Biochemist: The target is RelE, the mRNA-degrading toxin of the bacterial RelBE toxin-antitoxin system: MSFEIIAIDEFQKELKKLLKKYPSLKEEIFQLGNSLMENPKQGKPIGKDCYKIRLQIKSKGKGKSSGGRIITHVFFSGQTVFLLTIYDKSEKENISEVRINELLKKLKI

The starting binder is this nanobody: QVQLVESGGGLVQPGGSLRLSCAASGFDNLDIKMTWVRQAPGKGPEWIADITREGTVKRDDSTKGRFTISRDNAKNTLYLQMTSLKPEDTALYYCTALVMNFDGSLRMRRYRGPGTQVTVSS

Predicted starting complex, target first:
């Protein structure tokens, strides 16, 4: 019925870096995770059951664009949403298909 | 094992007050957001309020002036103080916990208690 949320090691590493800059991100991840458990197909579909989710980072506070991005993979048969990576849009361009494939290879399903 | 056990429900007259408790166990070194939810007969679940480990509260406007959520992190206990109770507040009240482990591989799971009945009647 409800999905489980599991972050892969790469997501954890990137999140740790971002939390040092943006402490409010912890609550934003809680809210997103709670939502994903009931509605796993959130964000823009980008292929291979992956989605790109826009995340407002409240503690950034300045500038015109202050958003974060999360890439997910929905494993329907196992009722799991994998959090693959998180990045600050102001610091990085879009994530490449090659990078997504690398992250998907790290899933042990 | 993670367990949630509610208490403090019962029969109360309109205008009365109750304080609900939710005792949580089996949580070690985890980030926990806790929530009060109620469900009246024949209705879907209704979210009341949640509170983070740090004490940040978010709550529904319909009960805002009458219900107060709080927590005691040392006792791992969640509270709901209800005042000015009305017959429409009659429901099963239960707590949930959204548990997130930031140590090692982040994993999120939701837990729910069996609930405590609140009946507001003359």

Where do they meet?

Structural biologist: The site on RelE combines a strand, E4 to A7, with a helical surface that includes Q12, L15, L19, K26, F30, G33, N34, M37 and E38. The nanobody reaches it mainly through CDR3. Numbering is sequential along each chain and follows no antibody scheme. Every structure and binding effect discussed here is a computed prediction, not a measurement.

Biochemist: With the starting design as the reference, what does the binder substitution K33I do?

Structural biologist: K33, in CDR1, forms a salt bridge with target E27 and lies against target F30. Predicted binding is about the same with isoleucine. It keeps the F30 contact and gives up the salt bridge, which suggests that the charge pair adds little.

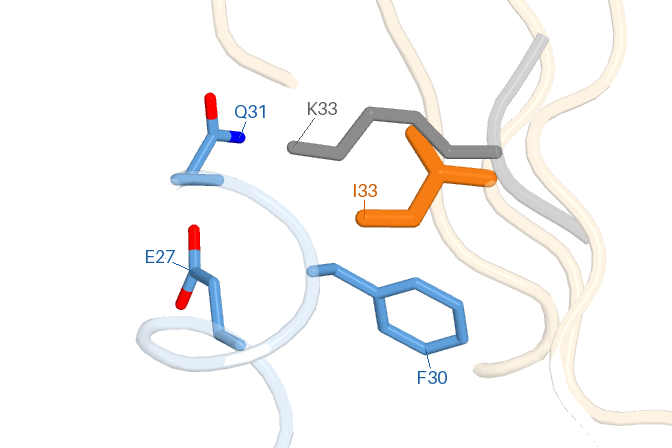
K33I with target E27, F30 and Q31, showing the old side chain in gray, the new in orange and the target in blue. These views use one predicted model apiece and draw its polar contacts as dashes; the description keeps to bonds found in a majority of the models.

Biochemist: What about L106M, in CDR3?

Structural biologist: L106 makes a backbone-to-backbone hydrogen bond with target A7 and rests against A7 and Q12. There is no clear predicted change. Methionine keeps those contacts and also reaches target F11 and L15, so touching more of the target is not necessarily a benefit.

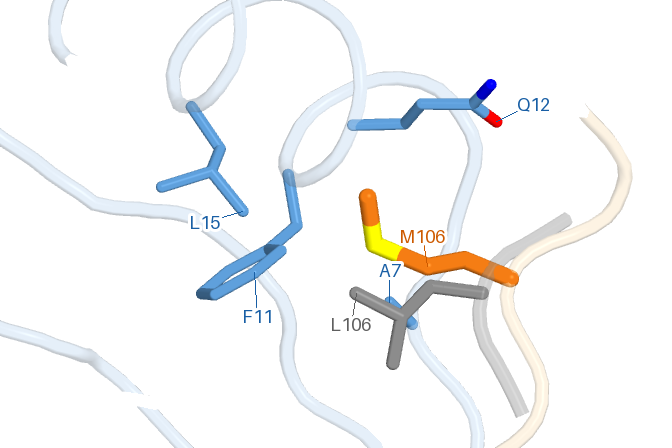
L106M with target A7, F11, Q12 and L15.

Biochemist: And K33H?

Structural biologist: This again replaces the lysine that meets target E27 and F30. The variant is predicted to bind about as well as the reference. Its placement on the target is uncertain, so I cannot say what the histidine touches.

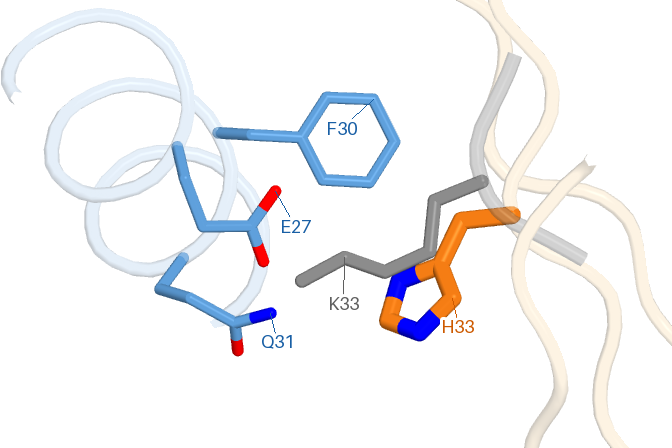
K33H with target E27, F30 and Q31.

Biochemist: How do F102E and G104L fare together?

Structural biologist: In CDR3, F102 lies against target L15 and K26, while the backbone of G104 hydrogen-bonds to target Q12. Predicted binding is weaker. No reliable pose emerges to explain it. A carboxylate near a leucine could be costly, as could a bulky side chain in place of a flexible glycine, but the pair does not separate these possibilities.

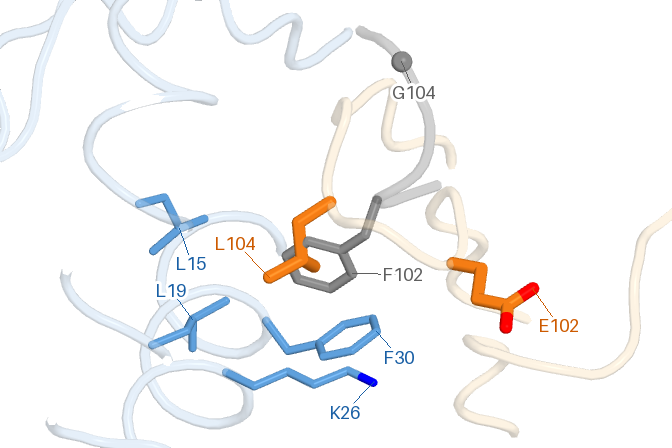
F102E and G104L with target L15, L19, K26 and F30.

Biochemist: What happens with S105M and L106S?

Structural biologist: S105 only grazes target I6, A7 and Q12, and L106 has its backbone bond to A7 and its packing against A7 and Q12. Predicted binding holds level. M105 now leans on I6, and S106 loses the packing but keeps the backbone bond. That bond may matter more than the leucine side chain, although the methionine could be compensating.

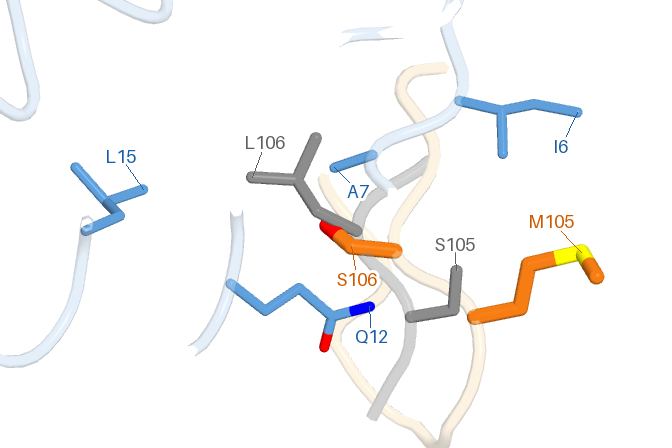
S105M and L106S with target I6, A7, Q12 and L15.

Biochemist: And F102V with G104N?

Structural biologist: These replace the ring against target L15 and K26 and the glycine bonded to target Q12. The result is neither a predicted gain nor a loss. V102 has no steady target contact, and N104 just brushes Q12. The original contacts therefore seem dispensable in this design, and their removal alone is unlikely to explain the result for F102E with G104L.

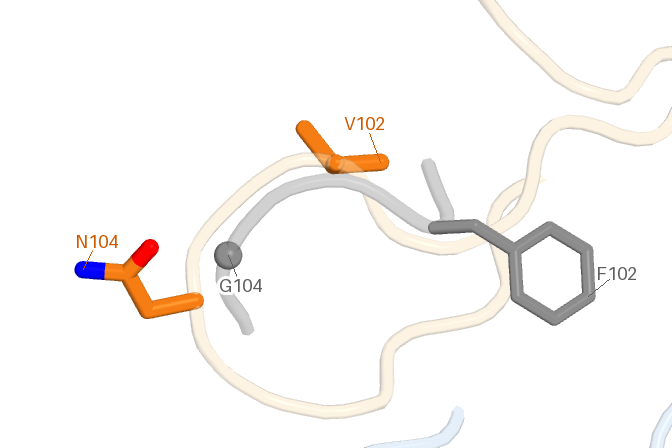
F102V and G104N, with the old binder laid onto the new pose.

Biochemist: What does L98F do?

Structural biologist: L98, in CDR3, sits against target F30, N34 and M37. Phenylalanine brings a large predicted gain, and this variant becomes the reference. The ring keeps those contacts and adds target G33. Glycine has no side chain and can leave a hollow on a helix face, which a broad, flat ring probably covers better than leucine does.

Nearby contacts adjust too. Binder M100 reaches target K26, while binder L106 loses its packing with target Q12, binder M108 its contact with target F30, and binder R110 a hydrogen bond to target N34.

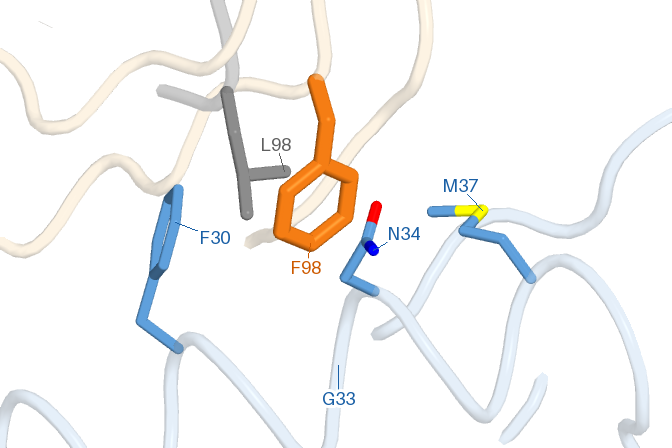
L98F with target F30, G33, N34 and M37.

Biochemist: On that background, what about K33I with D103P?

Structural biologist: Here binder K33 touches only target F30, and D103, in CDR3, has no steady contact with RelE. Predicted binding is stronger, so both substitutions join L98F in the reference. I33 lies against target F30 and N34, P103 still has no steady partner, and binder L106 regains its packing with target Q12.

Isoleucine may extend the nonpolar patch formed by binder F98, and proline may stiffen the loop. K33I alone is neutral in the starting design, so the benefit could come from the proline, from isoleucine in its new setting, or from both.

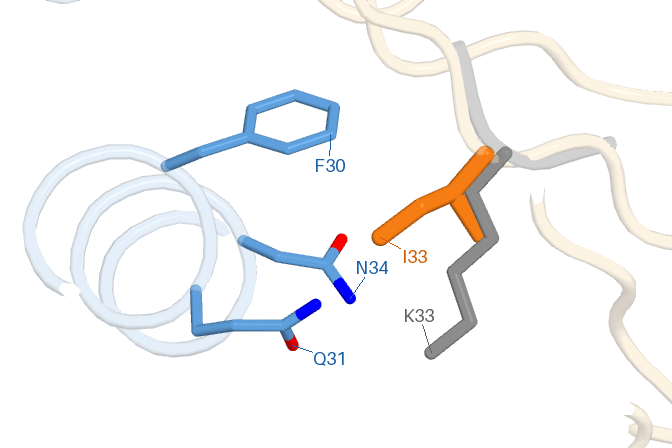
K33I with target F30, Q31 and N34.

Biochemist: What if I32A is combined with F98L?

Structural biologist: Binder I32, in CDR1, only skims target F30, whereas F98 covers target F30, G33, N34 and M37. The pair gives a predicted loss. A32 still skims F30, but L98 does not reach G33, and binder R110 loses its salt bridge with target E38, although binder M108 picks up target I29. Removing the ring is the likely cause, given L98F, but I32A may contribute.

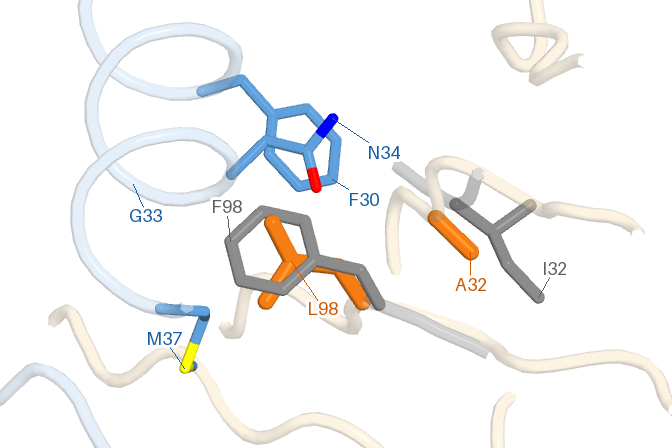
I32A and F98L with target F30, G33, N34 and M37.

Biochemist: How about S105T?

Structural biologist: In the reference, S105 makes only glancing contact with target Q12. Predicted binding is essentially unchanged. Threonine touches Q12 just as lightly, so its extra methyl group seems to find nothing useful to cover.

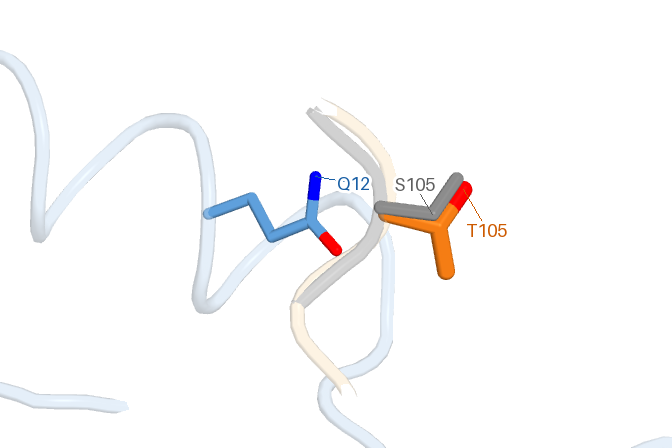
S105T with target Q12.

Biochemist: And V57I, in CDR2?

Structural biologist: V57 has no consistent contact with RelE. The variant is level with the reference in predicted binding. Isoleucine finds no partner either. Binder G104 loses its bond to target Q12 and binder R109 its packing with target E4, apparently at little cost.

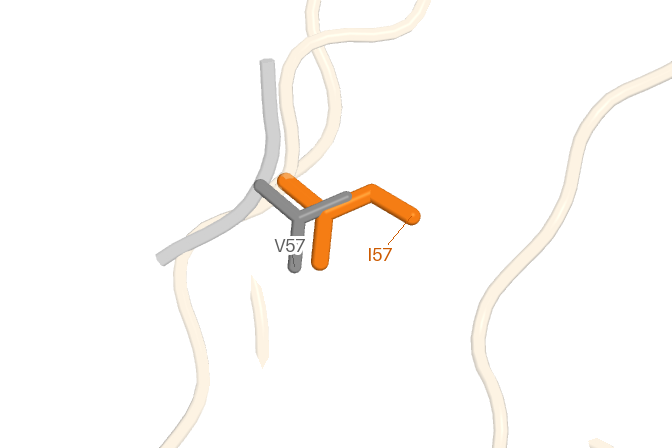
V57I in the binder.

Biochemist: What does F102D do?

Structural biologist: F102 now rests against target L15, L19 and K26. With aspartate, predicted binding is weaker. D102 forms a salt bridge with K26 but leaves the leucines. Since valine is tolerated alongside G104N in the starting design, the trouble may be less the missing ring than a charge beside a nonpolar patch. That also fits the variant containing F102E.

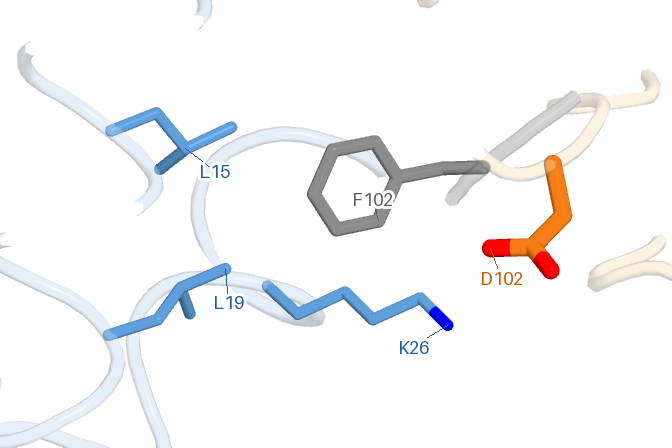
F102D with target L15, L19 and K26.

Biochemist: What about T56K?

Structural biologist: T56, in CDR2, makes no lasting target contact. No real predicted change follows. The lysine also finds no steady partner, which probably explains why its charge does so little. The bond from binder G104 to target Q12 again disappears without an evident penalty.

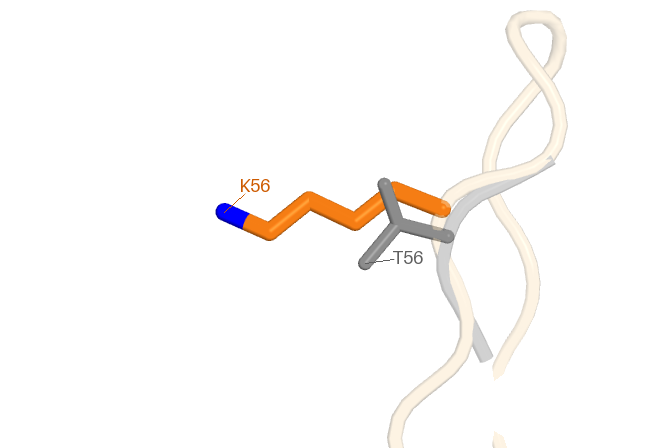
T56K in the binder.

Biochemist: And M100F?

Structural biologist: M100, in CDR3, lies against target K26 and F30. This substitution causes a large predicted loss. F100 keeps K26 but trades F30 for target I29, which binder M108 now touches too. Meanwhile binder D31 loses target F30, binder I33 loses target N34, and binder F98 loses target G33. The rigid ring probably cannot fit where flexible methionine does, and so disturbs its neighbours along the helix.

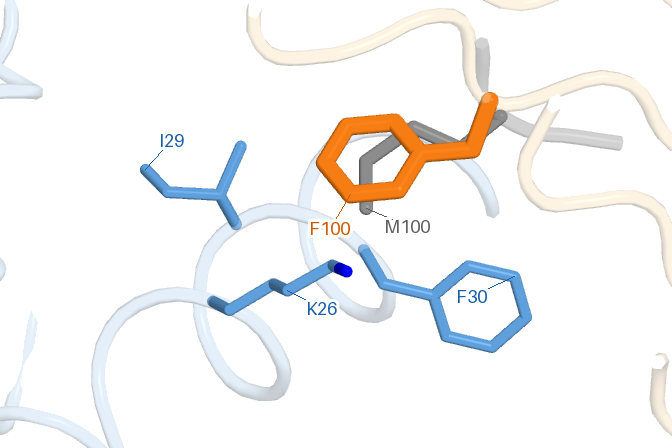
M100F with target K26, I29 and F30.

Biochemist: How does M108R fare?

Structural biologist: M108, also in CDR3, pairs its backbone with target I5 and nestles against target I5, F30 and G33, linking strand and helix. Predicted binding is far weaker with arginine. There is no dependable pose to read contacts from, but burying a long, charged side chain in that nonpolar space would plausibly be costly.

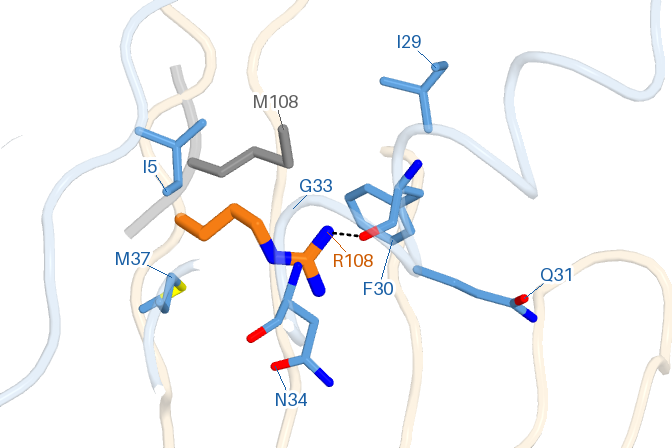
M108R with target I5, I29, F30, Q31, G33, N34 and M37.

Biochemist: What about F102D together with L106G?

Structural biologist: F102 touches target L15, L19 and K26, and L106 both packs against and hydrogen-bonds to target A7 and Q12. The predicted loss is large, beyond that of F102D alone. The pose shifts, D102 has no steady contact, and G106 retains only the backbone bond to A7. Binder I33 and F98 leave target N34, and binder D50 comes close to the like-charged target E27.

L106G thus appears to add to the damage in this pairing. Because serine is tolerated there alongside S105M, glycine's flexibility may matter as well as the lost packing.

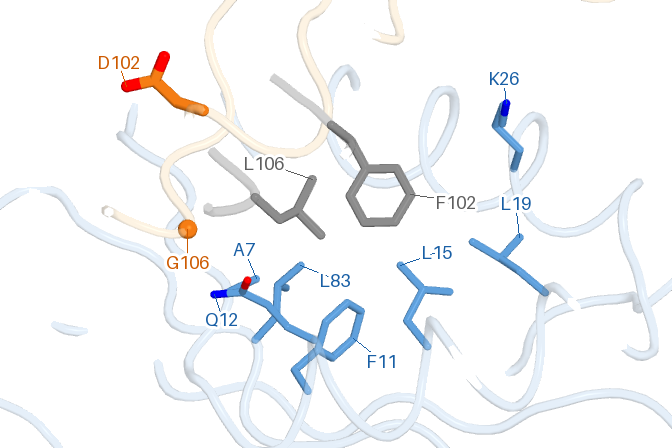
F102D and L106G with target A7, F11, Q12, L15, L19, K26 and L83.

Biochemist: And L106Y with R107F?

Structural biologist: L106 holds target A7 and Q12, while R107 forms a salt bridge with target E4 and lies against target I6. Predicted binding is much weaker. In a shifted pose, Y106 touches only I6, and F107 pairs its backbone with target I5 and lodges among target I5, I6, A7, F11, L15, I29 and L83. The A7 backbone bond and the E4 salt bridge are gone. The loop seems to slip out of register with the target strand, and the new packing does not compensate. Neither substitution can be blamed alone.

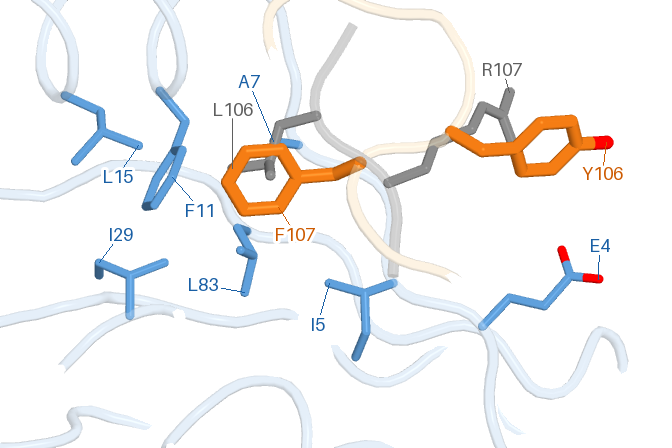
L106Y and R107F with target E4, I5, A7, F11, L15, I29 and L83.

Biochemist: Which design comes out best overall?

Structural biologist: The one carrying K33I, L98F and D103P. Its predicted binding is far stronger than that of the starting design, and its interface is modelled with moderate confidence. Its sequence is: QVQLVESGGGLVQPGGSLRLSCAASGFDNLDIIMTWVRQAPGKGPEWIADITREGTVKRDDSTKGRFTISRDNAKNTLYLQMTSLKPEDTALYYCTAFVMNFPGSLRMRRYRGPGTQVTVSS

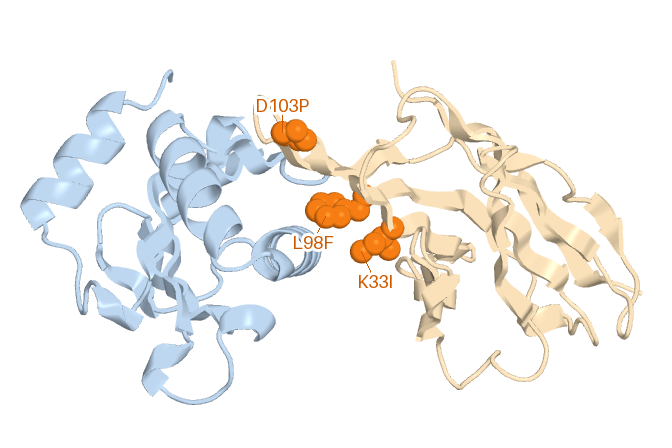
The final complex, with RelE in pale blue, the nanobody in pale orange and the side chains that differ from the start as orange spheres.

Biochemist: So what does this target want from a binder?

Structural biologist: The predictions favor well-fitted nonpolar cover over target F30, G33, N34 and M37. On the binder, that means an aromatic ring at 98, the clearest single improvement, with flexible methionines at 100 and 108. Isoleucine at 33 and proline at 103 are favored as a pair. They also favor keeping the backbones of binder 106 and 108 paired with target A7 and I5, with some freedom in the side chain at 106. The best design retains salt bridges from binder D31, R107 and R110 to target K26, E4 and E38, respectively, though no variant isolates their value.

Binder positions 56, 57 and 105 appear tolerant of the substitutions tried. The predictions argue against an acidic residue at 102, phenylalanine at 100, arginine at 108, glycine at 106 alongside F102D, and aromatic rings at 106 and 107 together.